Engineer: How does a nanobody grip a surface where aromatic and aliphatic side chains lie among acidic ones? It has to cover the greasy parts without burying charges that have no partner. The target here is the Stage 0 sporulation protein A homolog from Clostridium.

Target sequence: MKKKILVVDDSSYMRMFLTKIIKKTDKYLVFDAPEKDYAIDVFNTVKPDIVTLDLDISENRWGGMEVLTEMIKINPETVVIIITASGDESIKEECMKLGAKNYIKKPVDTGVLLKTIEQYL

Starting nanobody, numbered sequentially along the chain: QVQLVESGGGLVQAGGSLRLSCTASGRTSSIYAMAWFRQAPGKERDRVSAIFLSSGYTWYHDSVKGRFTISRDNAKNTVYLQMNSLKPEDTAVYYCAAEVVDRTDDPSLAYYWGQGTQVTVSS

A model of the two together, with the target as the first chain:
């Protein structure tokens, strides 16, 4: 059975872009979600092997850090790969402390994304 | 497999209403959410609304919040999209999608799609 990847990003363009890159490998089943509560419901239902999570998701108290925290609380073994525009090292350190496995700075390089996914499967 | 049958599209004047329906049949136990997408000429297909079958959670694109309501009939495997206060920019082909955990007939796909129904809003 193909490994399952959940793409979480509030940008329809980014969700489509990431989905196309990952689907082109023909190795994975790809799901997506546009915001926190949607992402948590998909996560609980699909039980994805990897989550790519945009920290820049909508600007309320539901931001990407809260999604990360909740997913790790539900399943501490989950591989969460952060994708964000920020190069701020303190944000990266906090994500890793909360249980993220990797951190990719936008703009997303196709090769880097795919290599990162493969190293955890 | 899962089959989706849409109905309710048509031509309506601005300010009017339409109700779309989508009935799922086949191996429906794997469906966790039903969604409506739309594709206007020259644009990408975009998610409009979704409903999670277990939790009842609903989601709406900002462009339709307050005007569109998604609902379901548990007994009939049917979801509805009530579209009120329609605008010319809502003109699109509307697609029903079934979001599934395991699409064994084509493991490269996570969704089943309907054939689409045209909604045209005249000014």
């Amino acid at each position: 059975m193909k490994k399952k990847i959940l793409v979480v990003d509030d940008s329809s363009y980014m969700r489509m872009f990431l989905t196309k890159i990952i689907k082109k490998t023909d190795k994975y089943l790809v799901f997506d979600a546009p915001e926190k509560d949607y992402a948590i419901d998909v996560f609980n239902t699909v039980k994805p092997d990897i989550v790519t999570l945009d920290l820049d998701i909508s600007e309320n108290r539901w931001g990407g850090m809260e999604v990360l925290t909740e997913m790790i609380k539900i399943n501490p073994e989950t591989v969460v790969i952060i994708i964000t525009a920020s190069g701020d090292e303190s944000i990266k350190e906090e994500c890793m402390k909360l249980g993220a496995k990797n951190y990719i700075k936008k703009p997303v390089d196709t090769g880097v994304l795919l290599k990162t996914i493969e190293q955890y499967l | 497999q899962v089959q989706l049958v849409e109905s309710g599209g048509g031509l309506v004047q601005a300010g009017g209403s339409l109700r779309l329906s989508c009935t799922a049949s086949g191996r429906t136990s794997s469906i966790y959410a039903m969604a409506w997408f739309r594709q206007a000429p020259g644009k990408e297909r975009d998610r409009v609304s979704a409903i999670f079958l277990s939790s009842g959670y609903t989601w709406y694109h900002d462009s339709v919040k307050g005007r569109f309501t998604i609902s379901r009939d548990n007994a009939k495997n049917t979801v509805y999209l009530q579209m009120n206060s329609l605008k010319p920019e809502d003109t699109a082909v509307y697609y029903c999608a079934a979001e599934v955990v395991d699409r064994t007939d084509d493991p490269s796909l996570a969704y089943y799609w309907g054939q689409g129904t045209q909604v045209t809003v005249s000014s």

Analyst: None of these binders has been made or assayed, so structures and outcomes alike are predictions. At the start, the binder's CDR2 gathers around target Y38, on a helix that also carries D41, V42, T45 and V46. CDR1 meets the end of that helix, and CDR3 reaches a target strand bearing F31 and D32.

Engineer: What happens with Y32L in CDR1 and D102E in CDR3?

Analyst: Predicted binding is much weaker. In the parent sequence, the best design so far, binder Y32 rests against target T45 and V46, and binder D102 against target M1. The variant cannot be placed reliably. Leucine may cover the helix less well than a broad ring, but either mutation could be responsible, and neither is kept.

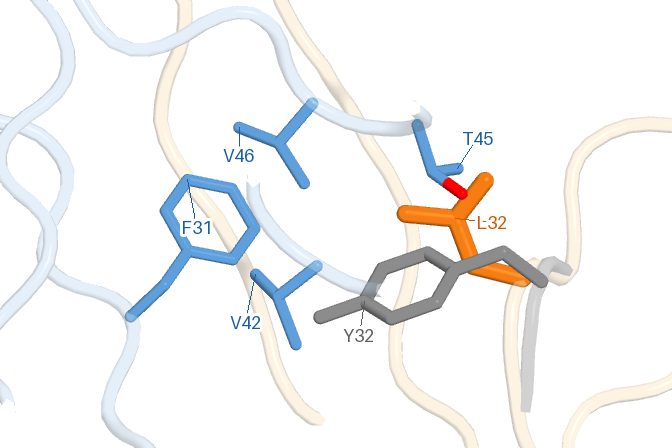
Y32L near target F31, V42, T45 and V46, with the old side chain gray, the new one orange and target residues blue. The close-ups each come from a single predicted structure, whose polar contacts are dashed; the text follows the consensus of the predictions, so the two can differ.

Engineer: How about A50G in CDR2, with L109M and Y111R in CDR3?

Analyst: This variant also has far weaker predicted binding and is dropped. Originally, binder A50 lies against target Y38, binder L109 grazes target L29, and binder Y111 hydrogen-bonds to target D32. Glycine removes the methyl group that meets Y38, a possible cost, but with no dependable model of the complex the cause stays open.

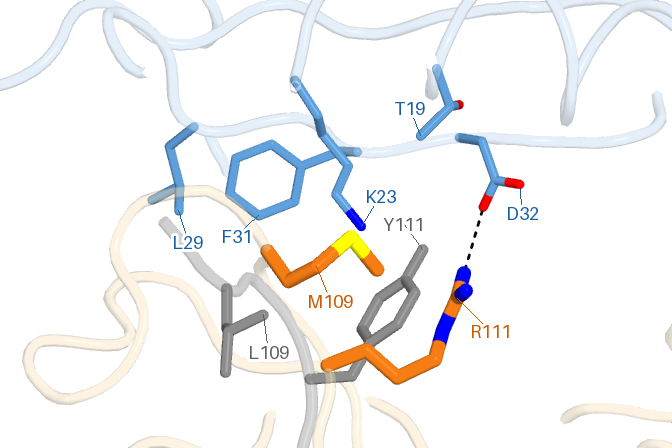
L109M and Y111R with target T19, K23, L29, F31 and D32.

Engineer: And F52L alone, in CDR2?

Analyst: Predicted binding is essentially unchanged, so the parent sequence stays. The phenylalanine touches target Y38, D41 and V42, while leucine keeps Y38 and D41 but falls short of V42. An aromatic ring appears unnecessary here.

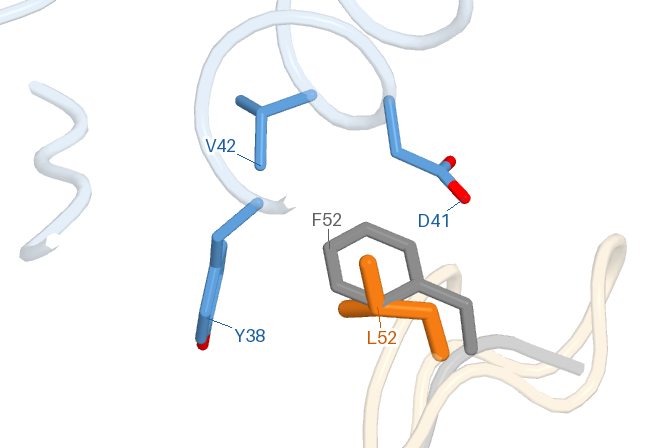
F52L beside target Y38, D41 and V42.

Engineer: What if F52L comes with V101L and P107L in CDR3?

Analyst: Predicted binding is stronger, and all three enter the parent sequence. Binder V101 meets only target T45, whereas the longer leucine also reaches V46, plausibly burying more nonpolar surface. L52 behaves as before, and position 107 skims target K2 and L29 with either side chain. Elsewhere, binder Y32 gains contact with target V42, while binder S108 and the backbone of D106 hydrogen-bond to target K2. Since F52L alone is neutral, the CDR3 mutations probably contribute, though their shares are unknown.

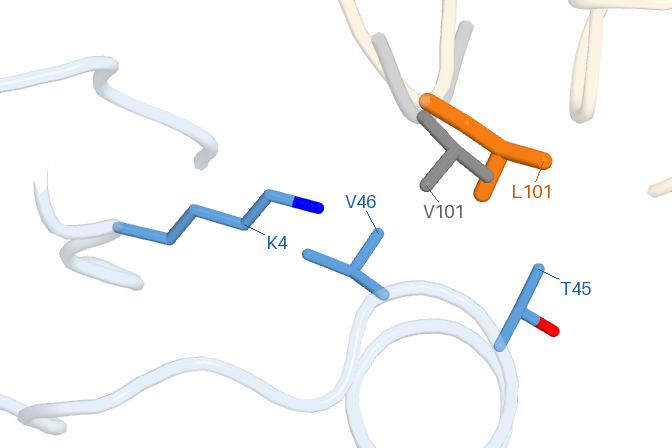
V101L with target K4, T45 and V46.

Engineer: What comes of S55G in CDR2, plus L101I and L109A?

Analyst: Much weaker predicted binding, so they are discarded. In the parent sequence, binder S55 hydrogen-bonds to target D41, L101 covers target T45 and V46, and L109 leans on target K23. The variant has no trustworthy placement. Losing a hydroxyl, moving a branch and shortening a side chain could each disturb those contacts.

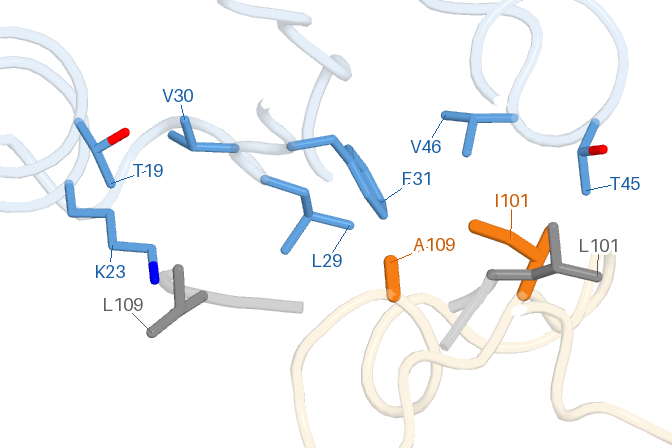
L101I and L109A with target T19, K23, L29, V30, F31, T45 and V46.

Engineer: Suppose A50S is combined with R103V and Y111N in CDR3.

Analyst: Binding is predicted to be far weaker, and the parent sequence stands. Before the change, A50 meets target Y38, R103 brushes target L29, and Y111 hydrogen-bonds to target D32. The new contacts are uncertain. Serine may be too polar beside the ring, or asparagine too short to reach the acid, but this variant isolates neither.

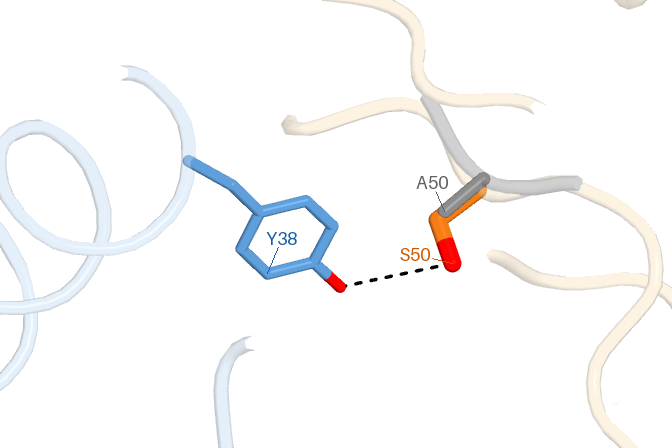
A50S beside target Y38.

Engineer: What about R103G with Y111R?

Analyst: The pair makes predicted binding stronger and is carried forward. At binder position 111, a hydrogen bond to target D32 becomes a salt bridge, matching a positive side chain to the carboxylate. G103 gives up only a faint touch on target L29, although the loop also loses hydrogen bonds to target K2 and D26. The charge pairing is a plausible reason, but glycine may help by letting the loop relax. Y111R also appears in the weaker variant with A50G and L109M, so its companions or background matter.

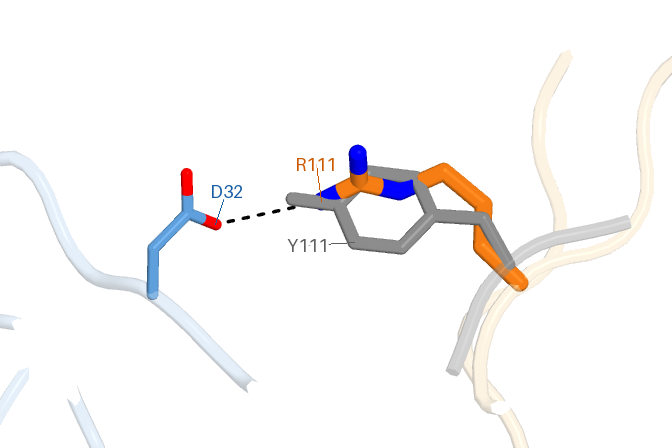
Y111R beside target D32.

Engineer: How does S55I fare alongside V100T in CDR3?

Analyst: Predicted binding is weaker, and neither is retained. Isoleucine cannot make serine's hydrogen bond to target D41 and hardly meets it. Binder S54 picks up a bond to that acid, apparently without making up the difference. Position 100 only grazes target F31 either way, so the lost serine bond is the likelier, though unproven, cause.

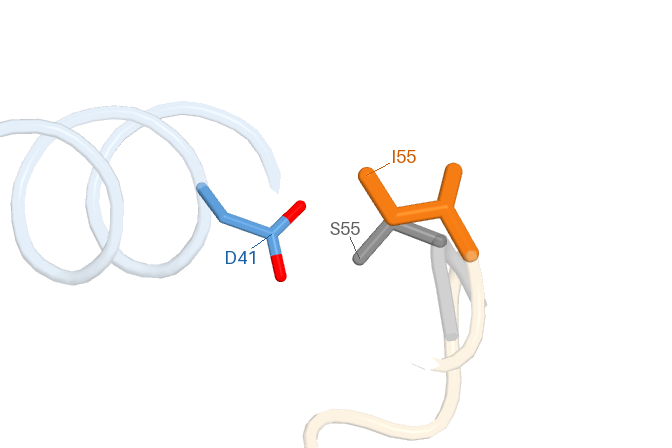
S55I beside target D41.

Engineer: And V100I with T104W, both in CDR3?

Analyst: There is no appreciable change in predicted binding, and the parent sequence remains. I100 is as marginal against target F31 as valine is, and position 104 has no lasting target contact as threonine or tryptophan. Extra hydrophobic bulk seems to offer little where it has nothing to cover.

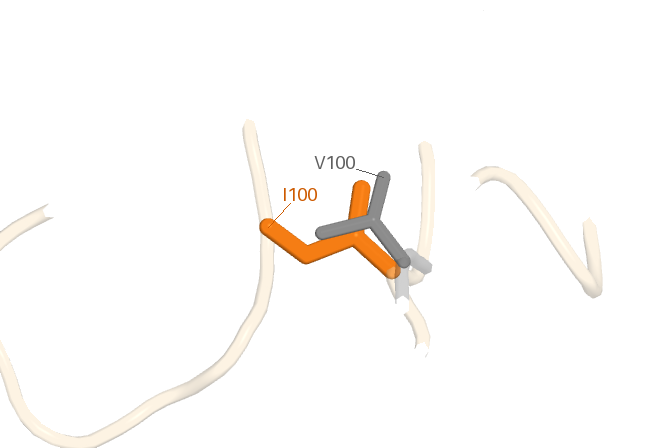
V100I, with no target residue close enough to be drawn.

Engineer: What do L52Y in CDR2 and D105Y in CDR3 do?

Analyst: They leave predicted binding much weaker and are set aside. Binder L52 fits against target Y38 and D41, while D105 scarcely reaches target M1. No reliable arrangement emerges for the variant. Since phenylalanine is tolerated at 52, tyrosine's added hydroxyl may be hard to accommodate, but D105Y could also be at fault.

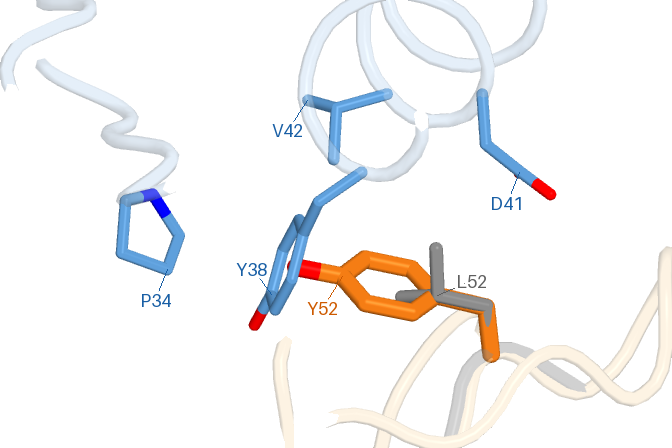
L52Y with target P34, Y38, D41 and V42.

Engineer: Take Y57N in CDR2 together with D105T.

Analyst: Predicted binding holds about level, so neither is adopted. Binder Y57 hydrogen-bonds to target E35 and lies along D37 and Y38, whereas asparagine bonds to target D41 instead. Position 105 trades a slight touch on target M1 for slight ones on K2 and D26. Binder R47 gains contact with target P34, and binder A110 with target L29, so gains may offset losses.

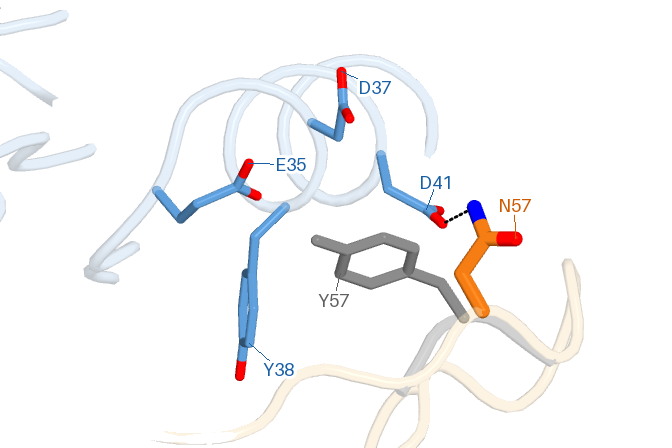
Y57N with target E35, D37, Y38 and D41.

Engineer: What does L107Q do by itself in CDR3?

Analyst: It gives stronger predicted binding and joins the parent sequence. Its own contacts do not explain that, as leucine and glutamine both merely brush target L29. Further along the loop, however, binder A110 settles against L29 and forms a backbone-to-backbone hydrogen bond with target V30. Glutamine may favor a loop shape that fits this strand more closely.

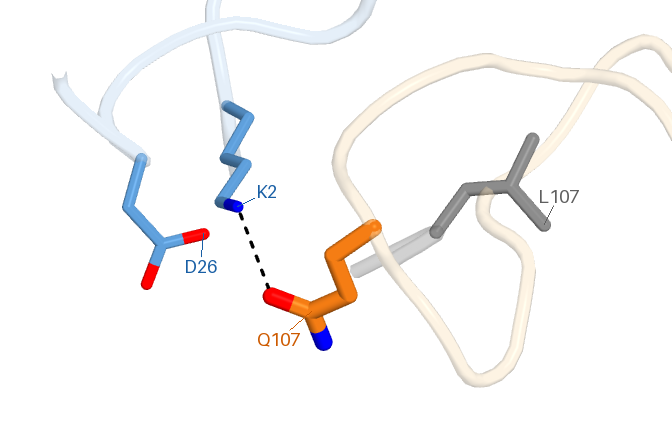
L107Q with target K2 and D26.

Engineer: And A50I on its own?

Analyst: Predicted binding becomes far weaker, so alanine stays. Its methyl group sits against target Y38, and with isoleucine the binder finds no convincing position. A larger, branched side chain probably crowds the space that the target's ring needs.

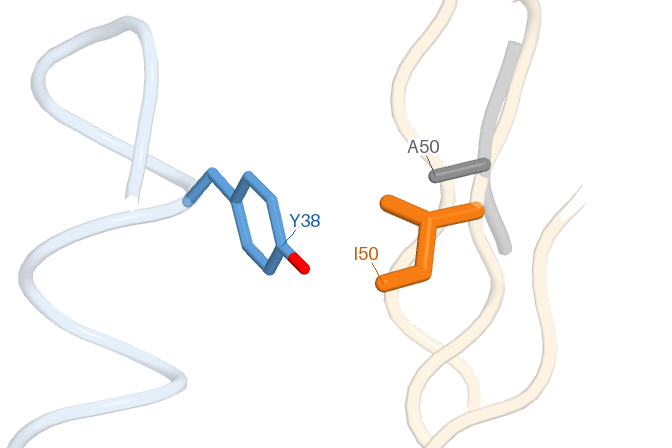
A50I beside target Y38.

Engineer: What is the effect of Y32R in CDR1?

Analyst: Much weaker binding is predicted, and tyrosine is kept. Binder Y32 now spans target F31, V42, T45 and V46, a largely nonpolar patch between strand and helix. The variant's contacts cannot be assigned with confidence, but arginine would bring a charge to a patch ill suited to it. Together with the variant containing Y32L, this suggests that the ring matters.

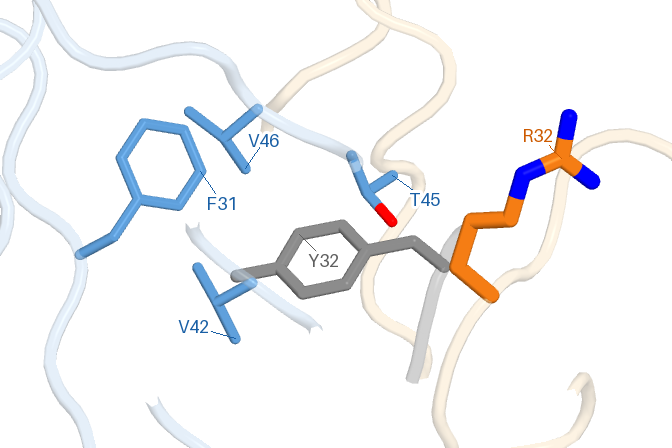
Y32R with target F31, V42, T45 and V46.

Engineer: How about A110N in CDR3?

Analyst: Predicted binding stays about the same, and so the parent sequence keeps alanine. A110 touches target L29 and F31 and bonds backbone to backbone with V30. Asparagine retains F31 and hydrogen-bonds to the V30 backbone, but loses L29. The strand seems to accept either arrangement.

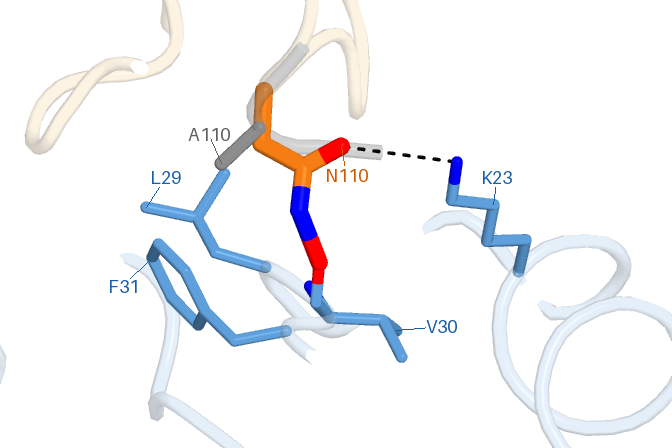
A110N with target K23, L29, V30 and F31.

Engineer: What if L52Y is paired with S108Y and L109D in CDR3?

Analyst: That combination is far weaker in predicted binding and is not kept. Y52 meets target D41 and V42 but leaves Y38. Y108 preserves serine's contact with target K23 and adds a backbone hydrogen bond to it. L109 lies against target T19 and V30, whereas aspartate, a poor match for nonpolar surface, holds no steady contact.

Binder Y57 gains contact with target D41, and W59 a hydrogen bond to target E35. However, binder Y32 loses target V42, E44 loses target M16, and S55 loses its bond to target D41. The interface appears to shift broadly, and no single mutation can be blamed.

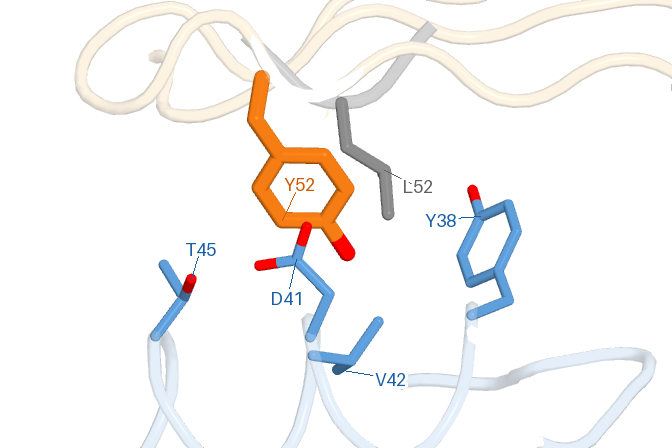
L52Y with target Y38, D41, V42 and T45.

Engineer: And L52W alone?

Analyst: With tryptophan, predicted binding is much weaker, so leucine remains. Its fit against target Y38 and D41 gives way to a complex too uncertain to interpret. Leucine and phenylalanine are tolerated here, while tryptophan and both tyrosine variants fare poorly, which suggests limited room for larger or more polar rings.

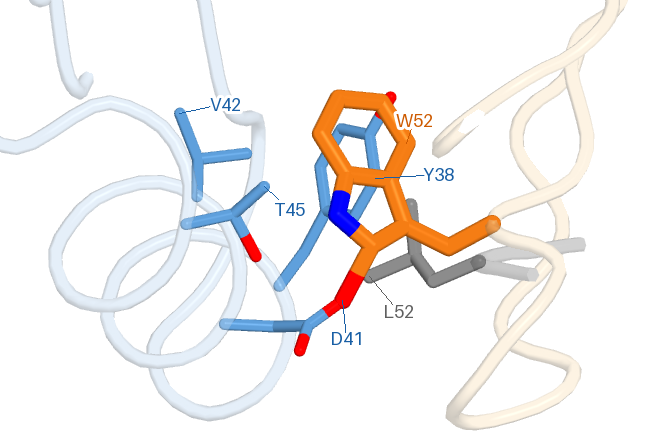
L52W with target Y38, D41, V42 and T45.

Engineer: What about A50L, with D106S in CDR3?

Analyst: Predicted binding is again far weaker, and both are dropped. Binder A50 contacts target Y38, while D106 only skims target K23. The variant has no dependable placement. Crowding at 50 would agree with A50I, although D106S cannot be excluded.

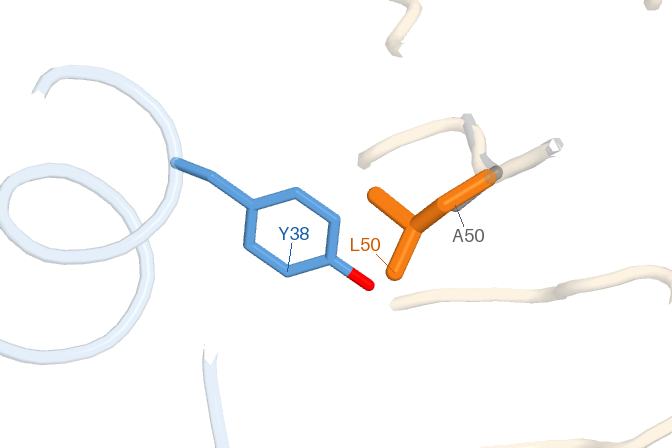
A50L beside target Y38.

Engineer: Which design comes out best overall?

Analyst: The one carrying F52L, V101L, R103G, P107Q and Y111R, with position 107 reached by way of leucine. Its predicted binding is much stronger than the starting design's, and its interface is modelled with confidence.

Final sequence: QVQLVESGGGLVQAGGSLRLSCTASGRTSSIYAMAWFRQAPGKERDRVSAILLSSGYTWYHDSVKGRFTISRDNAKNTVYLQMNSLKPEDTAVYYCAAEVLDGTDDQSLARYWGQGTQVTVSS

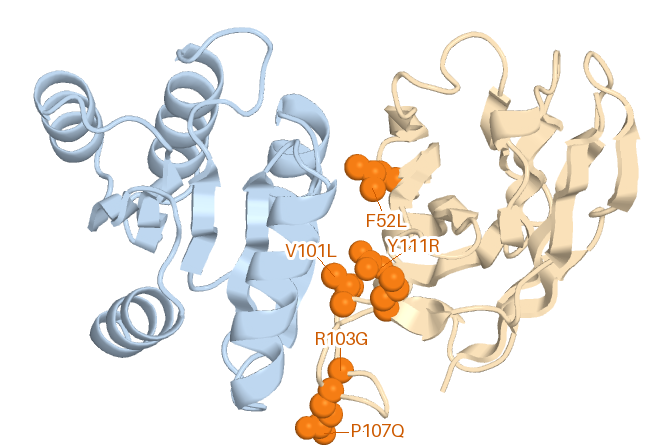
The whole final complex, with the target pale blue, the binder pale orange and side chains that differ from the start as orange spheres.

Engineer: So what does this target want from a binder?

Analyst: The predictions favor a close fit around target Y38, supplied by binder R47, A50, L52, Y57 and W59. Alanine is preferred at 50, and leucine or phenylalanine at 52. The nonpolar patch around target T45 and V46 suits an aromatic ring at binder 32 and leucine at 101. Along the target's L29 to F31 strand, the models favor a hydrophobic binder L109 and a hydrogen bond from position 110 to the V30 backbone, apparently helped indirectly by Q107.

The target's acids are best matched with donors or positive charges: binder S55 for D41, Y57 for E35, and R47 and R111 for D32. The binder's framework also contributes, with E44 against target M16 and D46 hydrogen-bonded to target S12.

The predictions argue against bulk at binder position 50, tryptophan and probably tyrosine at 52, and arginine at 32. Less certainly, they discourage a charge at 109 or losing the hydroxyl at 55, and they offer no reward for added bulk at 100 and 104, which hardly reach the target.